Side-chain requirements for a minibinder against a Roadblock/LAMTOR2 domain protein

A site that mixes hydrophobic and charged groups poses a chemical problem: a binder must cover the nonpolar surface without stripping water from charges that it cannot pair. The Roadblock/LAMTOR2 domain-containing protein from Oceanospirillaceae presents such a site, approached here with a 74-residue minibinder of three helices. All structures and effects on binding are computed with a model, not measured.

Target sequence: MNKRWTQVLNQSRGNQSMQYANSRYANAEMIAATLKRMVKSANGTIMSAAAMTTDGFIIGSALRDETNQDTFAAMNASLLVLAQRTSEEVAIGELKQVMVQGSEGVMHLTHIGSDAVLAVATDPSANMGRILLETRSISVRIQEYLNAGQNDPKTEEVSPNNSGPAASGQN

Starting binder sequence: SIEERGDAAAALLEYIEEEYGDDMDDEDKEFYRVMKNLFRVFKKEYEKGEDPELPESLLDILFILLEVFLKSNQ

Modelled complex:
């Protein structure tokens, strides 16, 4: 039995909880489809995108096939917690976004609400104002899918008292 | 060795859980969960054995995070 490092991971409960949260996102397919449409409609300006938990777990993605998704998500979550600490250290307030500019592209990390993160990688020629507007629009859409997976808004529509008064008026 | 570095990282994560567990605010809890997930991915890549440099890089990042966390919470 391989017990190396099992205890620190709280293996059965911790791993199940994180993987269960990912499988519990019934709208993960909708999130992935939304990201894939954004990448496709950009005609090469947006090269890839992913939504992940702030803990570094993929929720939905439109990443290149060669991308190691678990490593990608864990590294970006690590980058974000360091960036948040840096923002506090230099007193510039709450972290709004992280931009990683390389010679062959730009990656943008922004929050989707309090619990998720959007990563978008763009061509170096991309108009950054337009990319930021697009990511805000997509983040709102994804947040709606995340909220719908957590909450059932139909609880108010299934009021048990609505049928009682209407029935009494018919006779 | 990579195994010794992994053992050290695991021990530090356990230390943090024991010393700060119920006393962490939400930001520290999120930071801690990020570190645990990074360690999980390190273990996964170490066990795969497909890229010998990747597990080392993941540990490098993790030790930076551990240092930042511990210094912020002394």
């Amino acid at each position: 039995m391989n017990k190396r490092w099992t205890q620190v991971l709280n293996q059965s409960r911790g791993n199940q909880s994180m993987q269960y949260a990912n499988s519990r996102y019934a709208n993960a397919e909708m999130i992935a489809a939304t990201l894939k449409r954004m990448v496709k409609s950009a005609n090469g300006t947006i090269m890839s995108a992913a939504a992940m938990t702030t803990d570094g777990f993929i929720i939905g993605s439109a990443l290149r096939d060669e991308t190691n998704q678990d490593t990608f998500a864990a590294m970006n979550a690590s980058l974000l917690v360091l960036a948040q600490r840096t923002s506090e250290e230099v007193a510039i307030g709450e972290l709004k976004q992280v931009m990683v500019q390389g010679s062959e592209g730009v990656m943008h990390l922004t929050h989707i609400g309090s619990d998720a993160v959007l990563a978008v990688a763009t061509d170096p020629s991309a108009n950054m104002g337009r990319i930021l507007l697009e990511t805000r629009s997509i983040s709102v859409r994804i947040q709606e899918y995340l909220n719908a997976g957590q909450n059932d808004p139909k609880t108010e529509e299934v009021s048990p008292n609505n049928s009682g008064p209407a029935a009494s008026g018919q006779n | 060795s990579i195994e010794e570095r992994g053992d050290a990282a695991a021990a530090l994560l356990e230390y943090i859980e024991e010393e700060y567990g119920d006393d962490m605010d939400d930001e520290d809890k999120e930071f801690y969960r990020v570190m645990k997930n990074l360690f999980r991915v390190f273990k996964k890549e170490y066990e795969k054995g497909e890229d010998p440099e990747l597990p080392e890089s993941l540990l490098d990042i993790l030790f930076i995070l551990l240092e930042v966390f511990l210094k912020s919470n002394q």

The target's N-terminal helix displays Trp5, Val8 and Leu9 beside Arg4, and meets binder helices 1 and 2. A second helical surface, from Asp70 to Glu88, meets binder helices 2 and 3, while the target loop from Thr54 to Phe57 lies against helix 2. Each candidate is made from, and compared with, the best design so far, called the reference.

1. G6A/L65E is predicted to impair binding greatly. In the starting design, binder Gly6 grazes target Trp5, and Leu65 on helix 3 rests against target Ser78 and Leu82. The candidate cannot be placed reliably, so its contacts are unknown. A carboxylate in place of leucine would probably be costly to bury, although the alanine may also contribute.

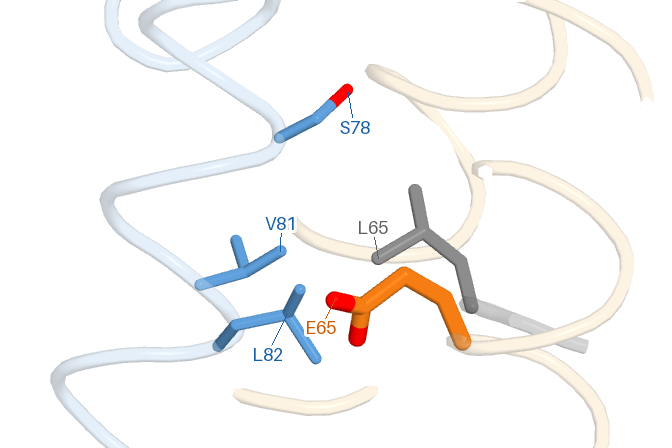
L65E laid onto the reference pose, with the old side chain in gray, the new one in orange, and target Ser78, Val81 and Leu82 in blue. Here and below, any dashes link polar atoms that lie close in one sampled model; some don't hold up in repeat predictions, and the text doesn't count them.

2. With A10R/F39T, predicted binding is weaker. Binder Ala10 on helix 1 and Phe39 on helix 2 both contact target Trp5 and Val8, with the phenyl ring also reaching Leu9. The arginine only brushes Val8, the threonine finds no lasting partner, and binder Asp7 loses its hydrogen bond to Trp5. The polar pair appears to cover this hydrophobic patch poorly.

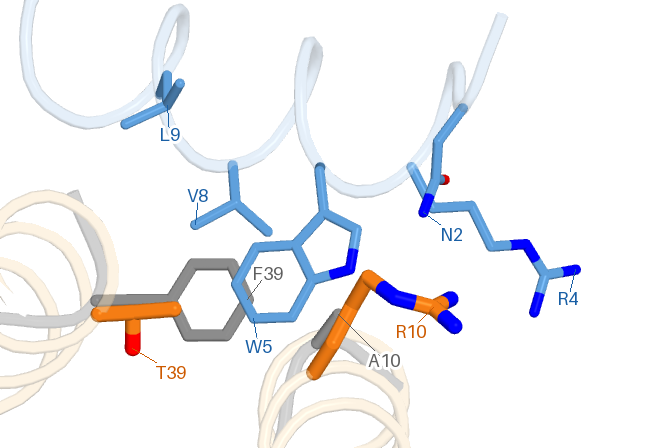
F39T and A10R beside target Asn2, Arg4, Trp5, Val8 and Leu9.

3. The candidate V41I/E47N underperforms in silico by a wide margin. Binder Val41 on helix 2 fits against target Asp70, Thr71 and Ala74, whereas isoleucine keeps only the first two. Binder Asn47 loses the glutamate's faint contact with target Asn2. The pose shifts, and target Trp5 exchanges its contacts with binder Asp7 and Phe39 for one with Leu12. One extra carbon may be more than position 41 can accommodate.

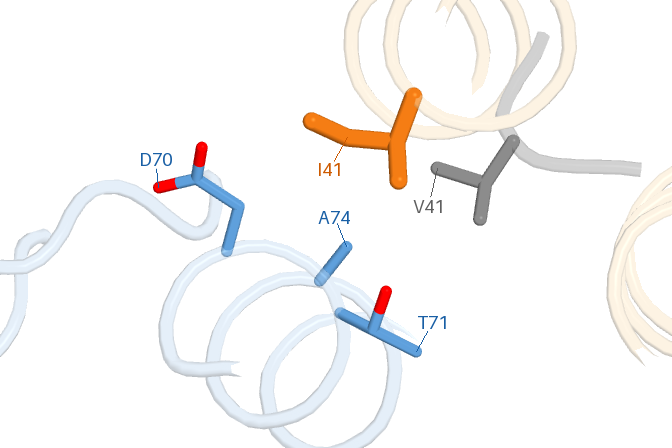
V41I opposite target Asp70, Thr71 and Ala74.

4. E27S/K43V is expected to be a stronger binder and becomes the reference. On helix 2, Glu27 forms a salt bridge with target Arg85 but lies near the like charge of Glu88; serine gives up the bridge and removes that repulsion. Binder Lys43 contacts only target Trp5, while valine also reaches Met1 and Leu9. Elsewhere, binder Glu17 pairs with target Arg13, and binder Lys36 hydrogen-bonds to the backbone of target Gln11. Charge relief, better nonpolar coverage or both could account for the gain.

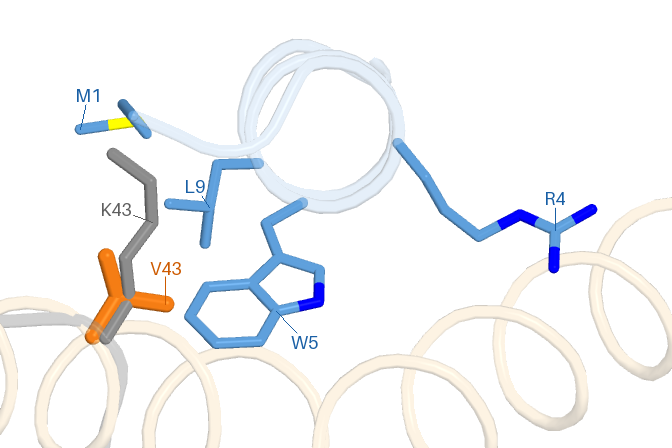
K43V among target Met1, Arg4, Trp5 and Leu9.

5. With E30T/L38K, the modelled interaction gets much weaker. Threonine at binder position 30 retains little of the glutamate's contact with target Thr54. Further along helix 2, Leu38 lightly touches target Ala74 and Ser78, and lysine instead hydrogen-bonds to Ser78. That bond probably cannot repay the cost of drawing an ammonium group out of water.

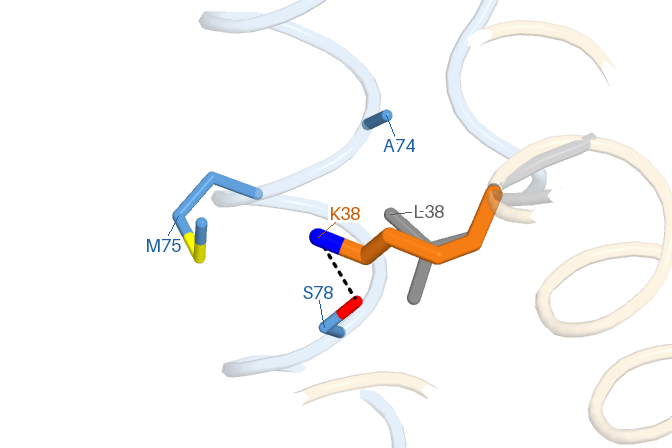
L38K near target Ala74, Met75 and Ser78.

6. R40F/V41K is expected to be a far weaker binder. Arg40 on helix 2 spans target Leu9 and Phe57, linking the N-terminal helix to the loop, but phenylalanine reaches only Leu9. Binder Lys41 gains a salt bridge with target Asp70 while losing the valine's contacts with Thr71 and Ala74. The new ion pair seems a poor exchange for close fit at both positions.

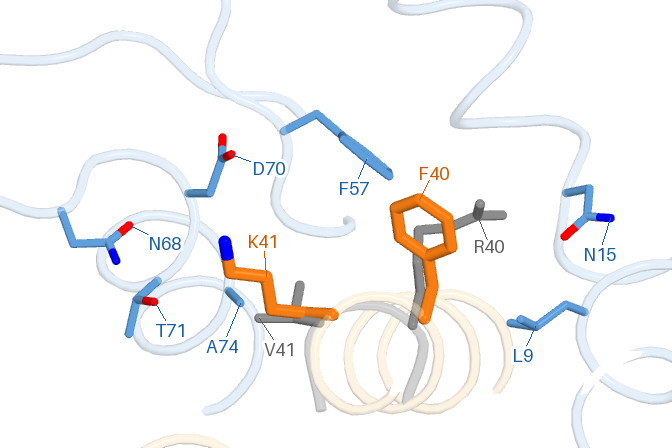
V41K and R40F with target residues including Leu9, Phe57, Asp70, Thr71 and Ala74.

7. At the same positions, R40L/V41H is predicted to impair binding severely. Leucine likewise keeps target Leu9 and loses Phe57. Histidine contacts target Asp70 and Ala74 and hydrogen-bonds to the Asp70 backbone, but leaves Thr71. The binder also loses the salt bridge from Lys44 to target Asp70 and the backbone hydrogen bond from Gly21 to target Arg13. A size limit at position 41 would fit isoleucine, lysine and histidine alike, though none is tested alone.

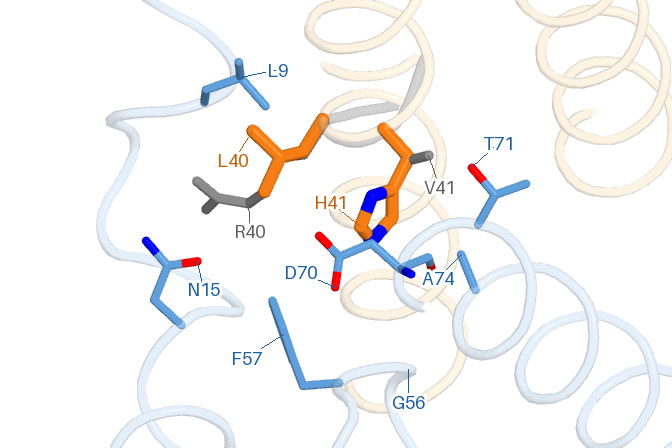
V41H and R40L with target residues including Leu9, Phe57, Asp70, Thr71 and Ala74.

8. For A10M/F39I, predicted binding is much weaker. Binder Ala10 contacts target Arg4 in this reference, and methionine extends to Trp5 and Val8 as well. Isoleucine, however, only skims Val8, where binder Phe39 covers Trp5, Val8 and Leu9. Binder Leu13 and Glu14 also lose target Val8, and binder Glu17 no longer lies against target Arg13. Both replacements of Phe39 suggest that its broad ring matters, but both accompany a bulkier residue 10, which may itself displace helix 1.

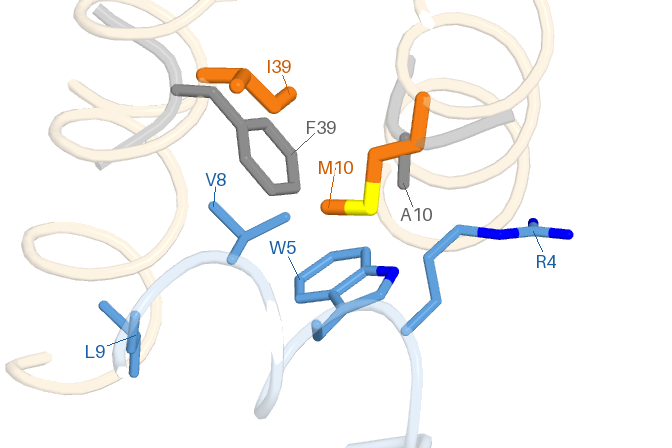
A10M and F39I around target Arg4, Trp5, Val8 and Leu9.

9. The candidate E14L/E30L outperforms the reference in silico by a wide margin, and both replacements are carried forward. On helix 1, Leu14 gives up the glutamate's salt bridge with target Arg4, yet stays against Arg4 and Val8 and adds Gln7. Binder Asp7 now pairs with Arg4 while losing its hydrogen bond to target Trp5, which binder Ala10 contacts again. On helix 2, Leu30 extends the glutamate's contact with target Thr54 to Asp55 and Val81. The leucines plausibly bury more surface at a lower desolvation cost, though their shares cannot be separated.

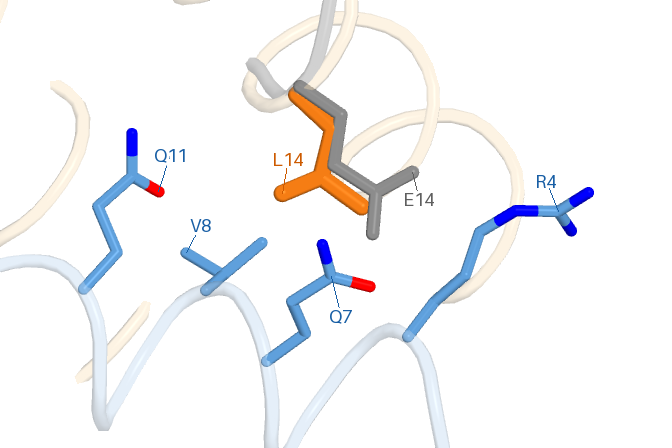
E14L alongside target Arg4, Gln7, Val8 and Gln11.

10. With L30F/V68Y, the modelled interaction gets far weaker. Binder Phe30 meets the same target residues as leucine: Thr54, Asp55 and Val81. On helix 3, Tyr68 trades the valine's contact with target Leu82 for one with Arg85, whose hydrogen bond passes from binder Ser72 to Ser27. Binder Val34 also loses target Ser78. The larger rings may disturb the surrounding fit, an effect that new contacts with target Arg13 apparently do not offset.

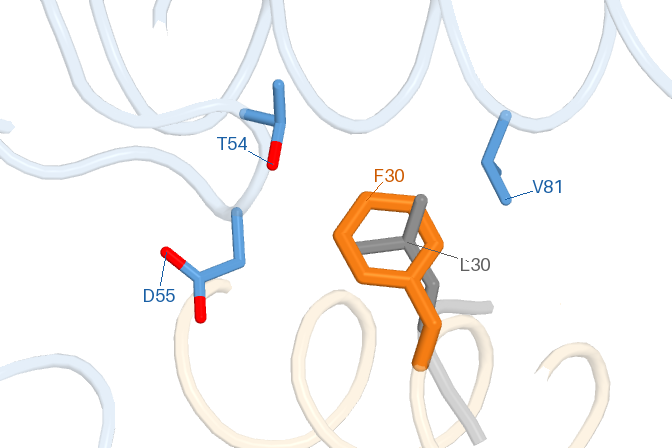
L30F against target Thr54, Asp55 and Val81.

11. L30R/V43L underperforms in silico. Binder Arg30 hydrogen-bonds to target Thr54 and the Ser114 backbone and forms a salt bridge with Asp115, but abandons the leucine's contacts with Asp55 and Val81. Binder Leu43 keeps target Trp5 and exchanges Leu9 for Met1, and binder Phe39 loses Leu9 too. The added polar bonds appear to be worth less than the lost nonpolar contact.

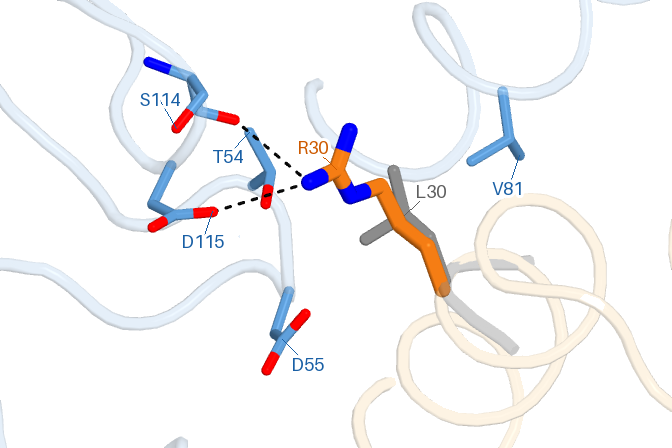
L30R with target Thr54, Asp55, Val81, Ser114 and Asp115.

12. F42Y/I61L leaves predicted binding essentially unchanged, and the reference is retained. Either ring at binder position 42 lies against target Trp5. On helix 3, Leu61 preserves the isoleucine's contact with target Met75 and adds Ser78. These conservative replacements seem to do the same work as the originals.

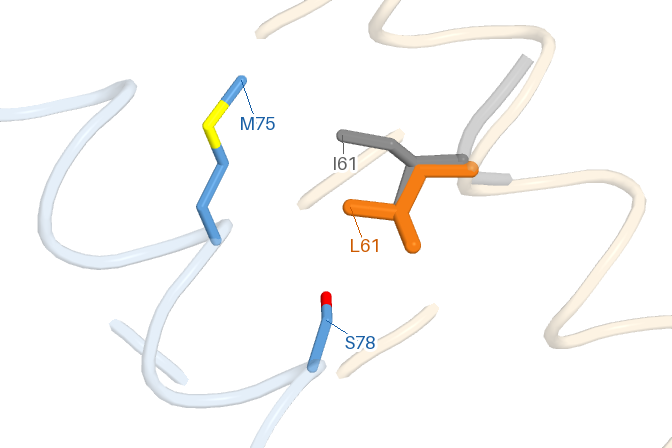
I61L next to target Met75 and Ser78.

13. The candidate L38H/E45K is expected to be a much weaker binder. Binder His38 engages more closely than leucine, contacting target Ala74 and Met75 and hydrogen-bonding to Ser78. Binder Lys45 keeps the glutamate's hydrogen bond to target Asn68. The contacts alone do not explain the decline. As with Lys38, burying a polar group may be costly, and the charge reversal at position 45 could also contribute.

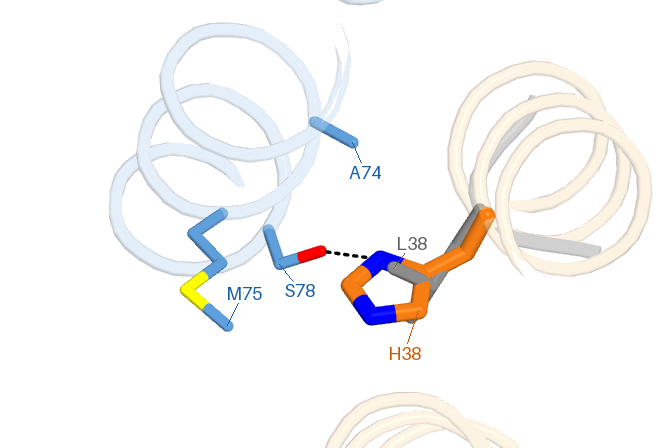
L38H facing target Ala74, Met75 and Ser78.

14. L13M/Y46M performs about as well as the reference in silico and is not carried forward. On helix 1, Met13 contacts target Val8 as leucine does, while Met46 on helix 2 keeps only a trace of the tyrosine's contact with target Trp5. Binder Lys36 loses target Gln11, but new contacts with target Arg13 and Gly14 may balance these losses.

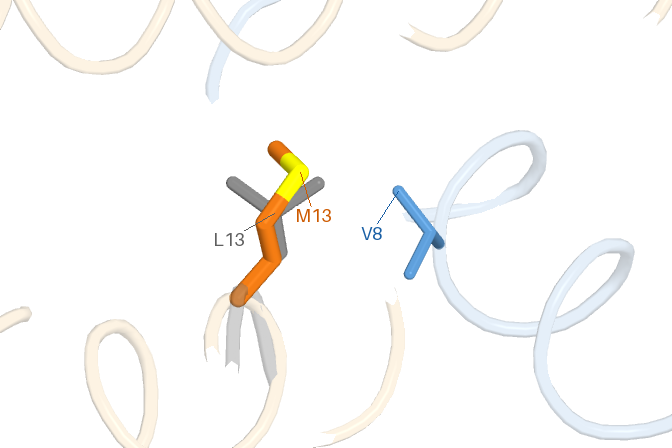
L13M beside target Val8.

15. With F31Y/E47L, the modelled interaction stays about the same, so the reference stands. Binder Tyr31 lies against target Val81 and Arg85 just as phenylalanine does. Binder Leu47 loses the glutamate's marginal contact with target Met1, and binder Lys36 again leaves target Gln11. A preserved ring and a peripheral replacement are consistent with little change.

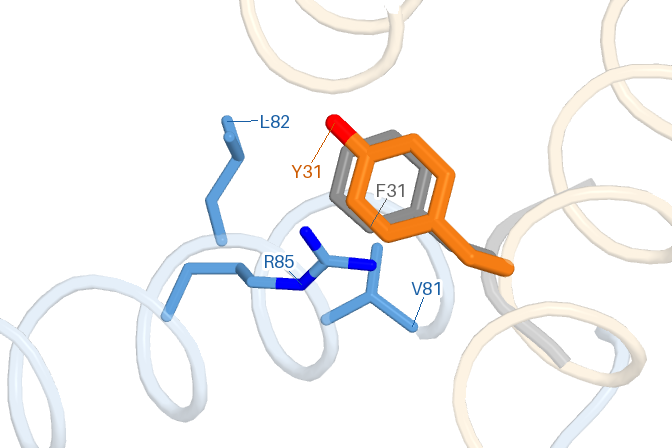
F31Y near target Val81, Leu82 and Arg85.

The best design overall is candidate 9, which carries E14L/E27S/E30L/K43V. Its interface is modelled with confidence, and its predicted binding is far stronger than that of the starting design.

Final binder sequence: SIEERGDAAAALLLYIEEEYGDDMDDSDKLFYRVMKNLFRVFVKEYEKGEDPELPESLLDILFILLEVFLKSNQ

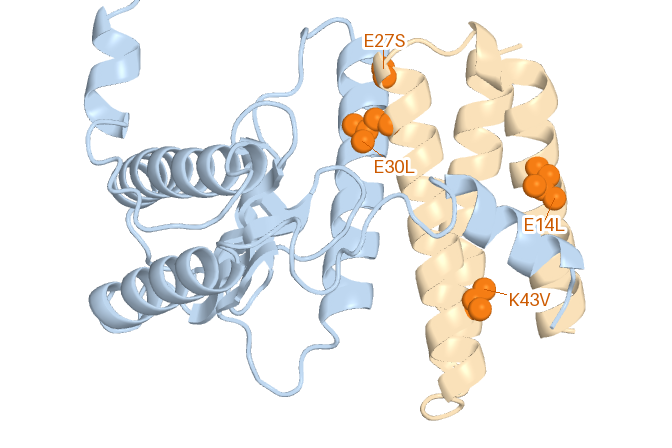
The final complex, with the target in pale blue, the binder in pale orange and the E14L/E27S/E30L/K43V side chains as orange spheres.

The predictions favor well-fitted nonpolar side chains, with the caveat that every replacement is assessed as part of a pair. Around target Trp5, Val8 and Leu9, the binder does best with a small Ala10, an aromatic Phe39, and aliphatic Leu14 and Val43. Across the loop and second helical surface, binder Leu30, Phe31, Val34, Val41, Leu65 and Val68 carry the nonpolar interface, while Arg40 spans target Leu9 and Phe57. Binder Asp7, Asp28, Arg33 and Lys44 pair with target Arg4, Arg85, Asp55 and Asp70, respectively, and neutral Ser27 avoids a like charge near target Glu88. Binder positions 13, 31, 42, 46 and 61 appear to tolerate other largely hydrophobic residues. The predictions disfavor enlarging residues 10 or 41, removing the ring at 39, adding rings at 30 and 68 together, and placing polar groups at 38 or 65. A new hydrogen bond or salt bridge seems rarely to repay the loss of a close nonpolar fit.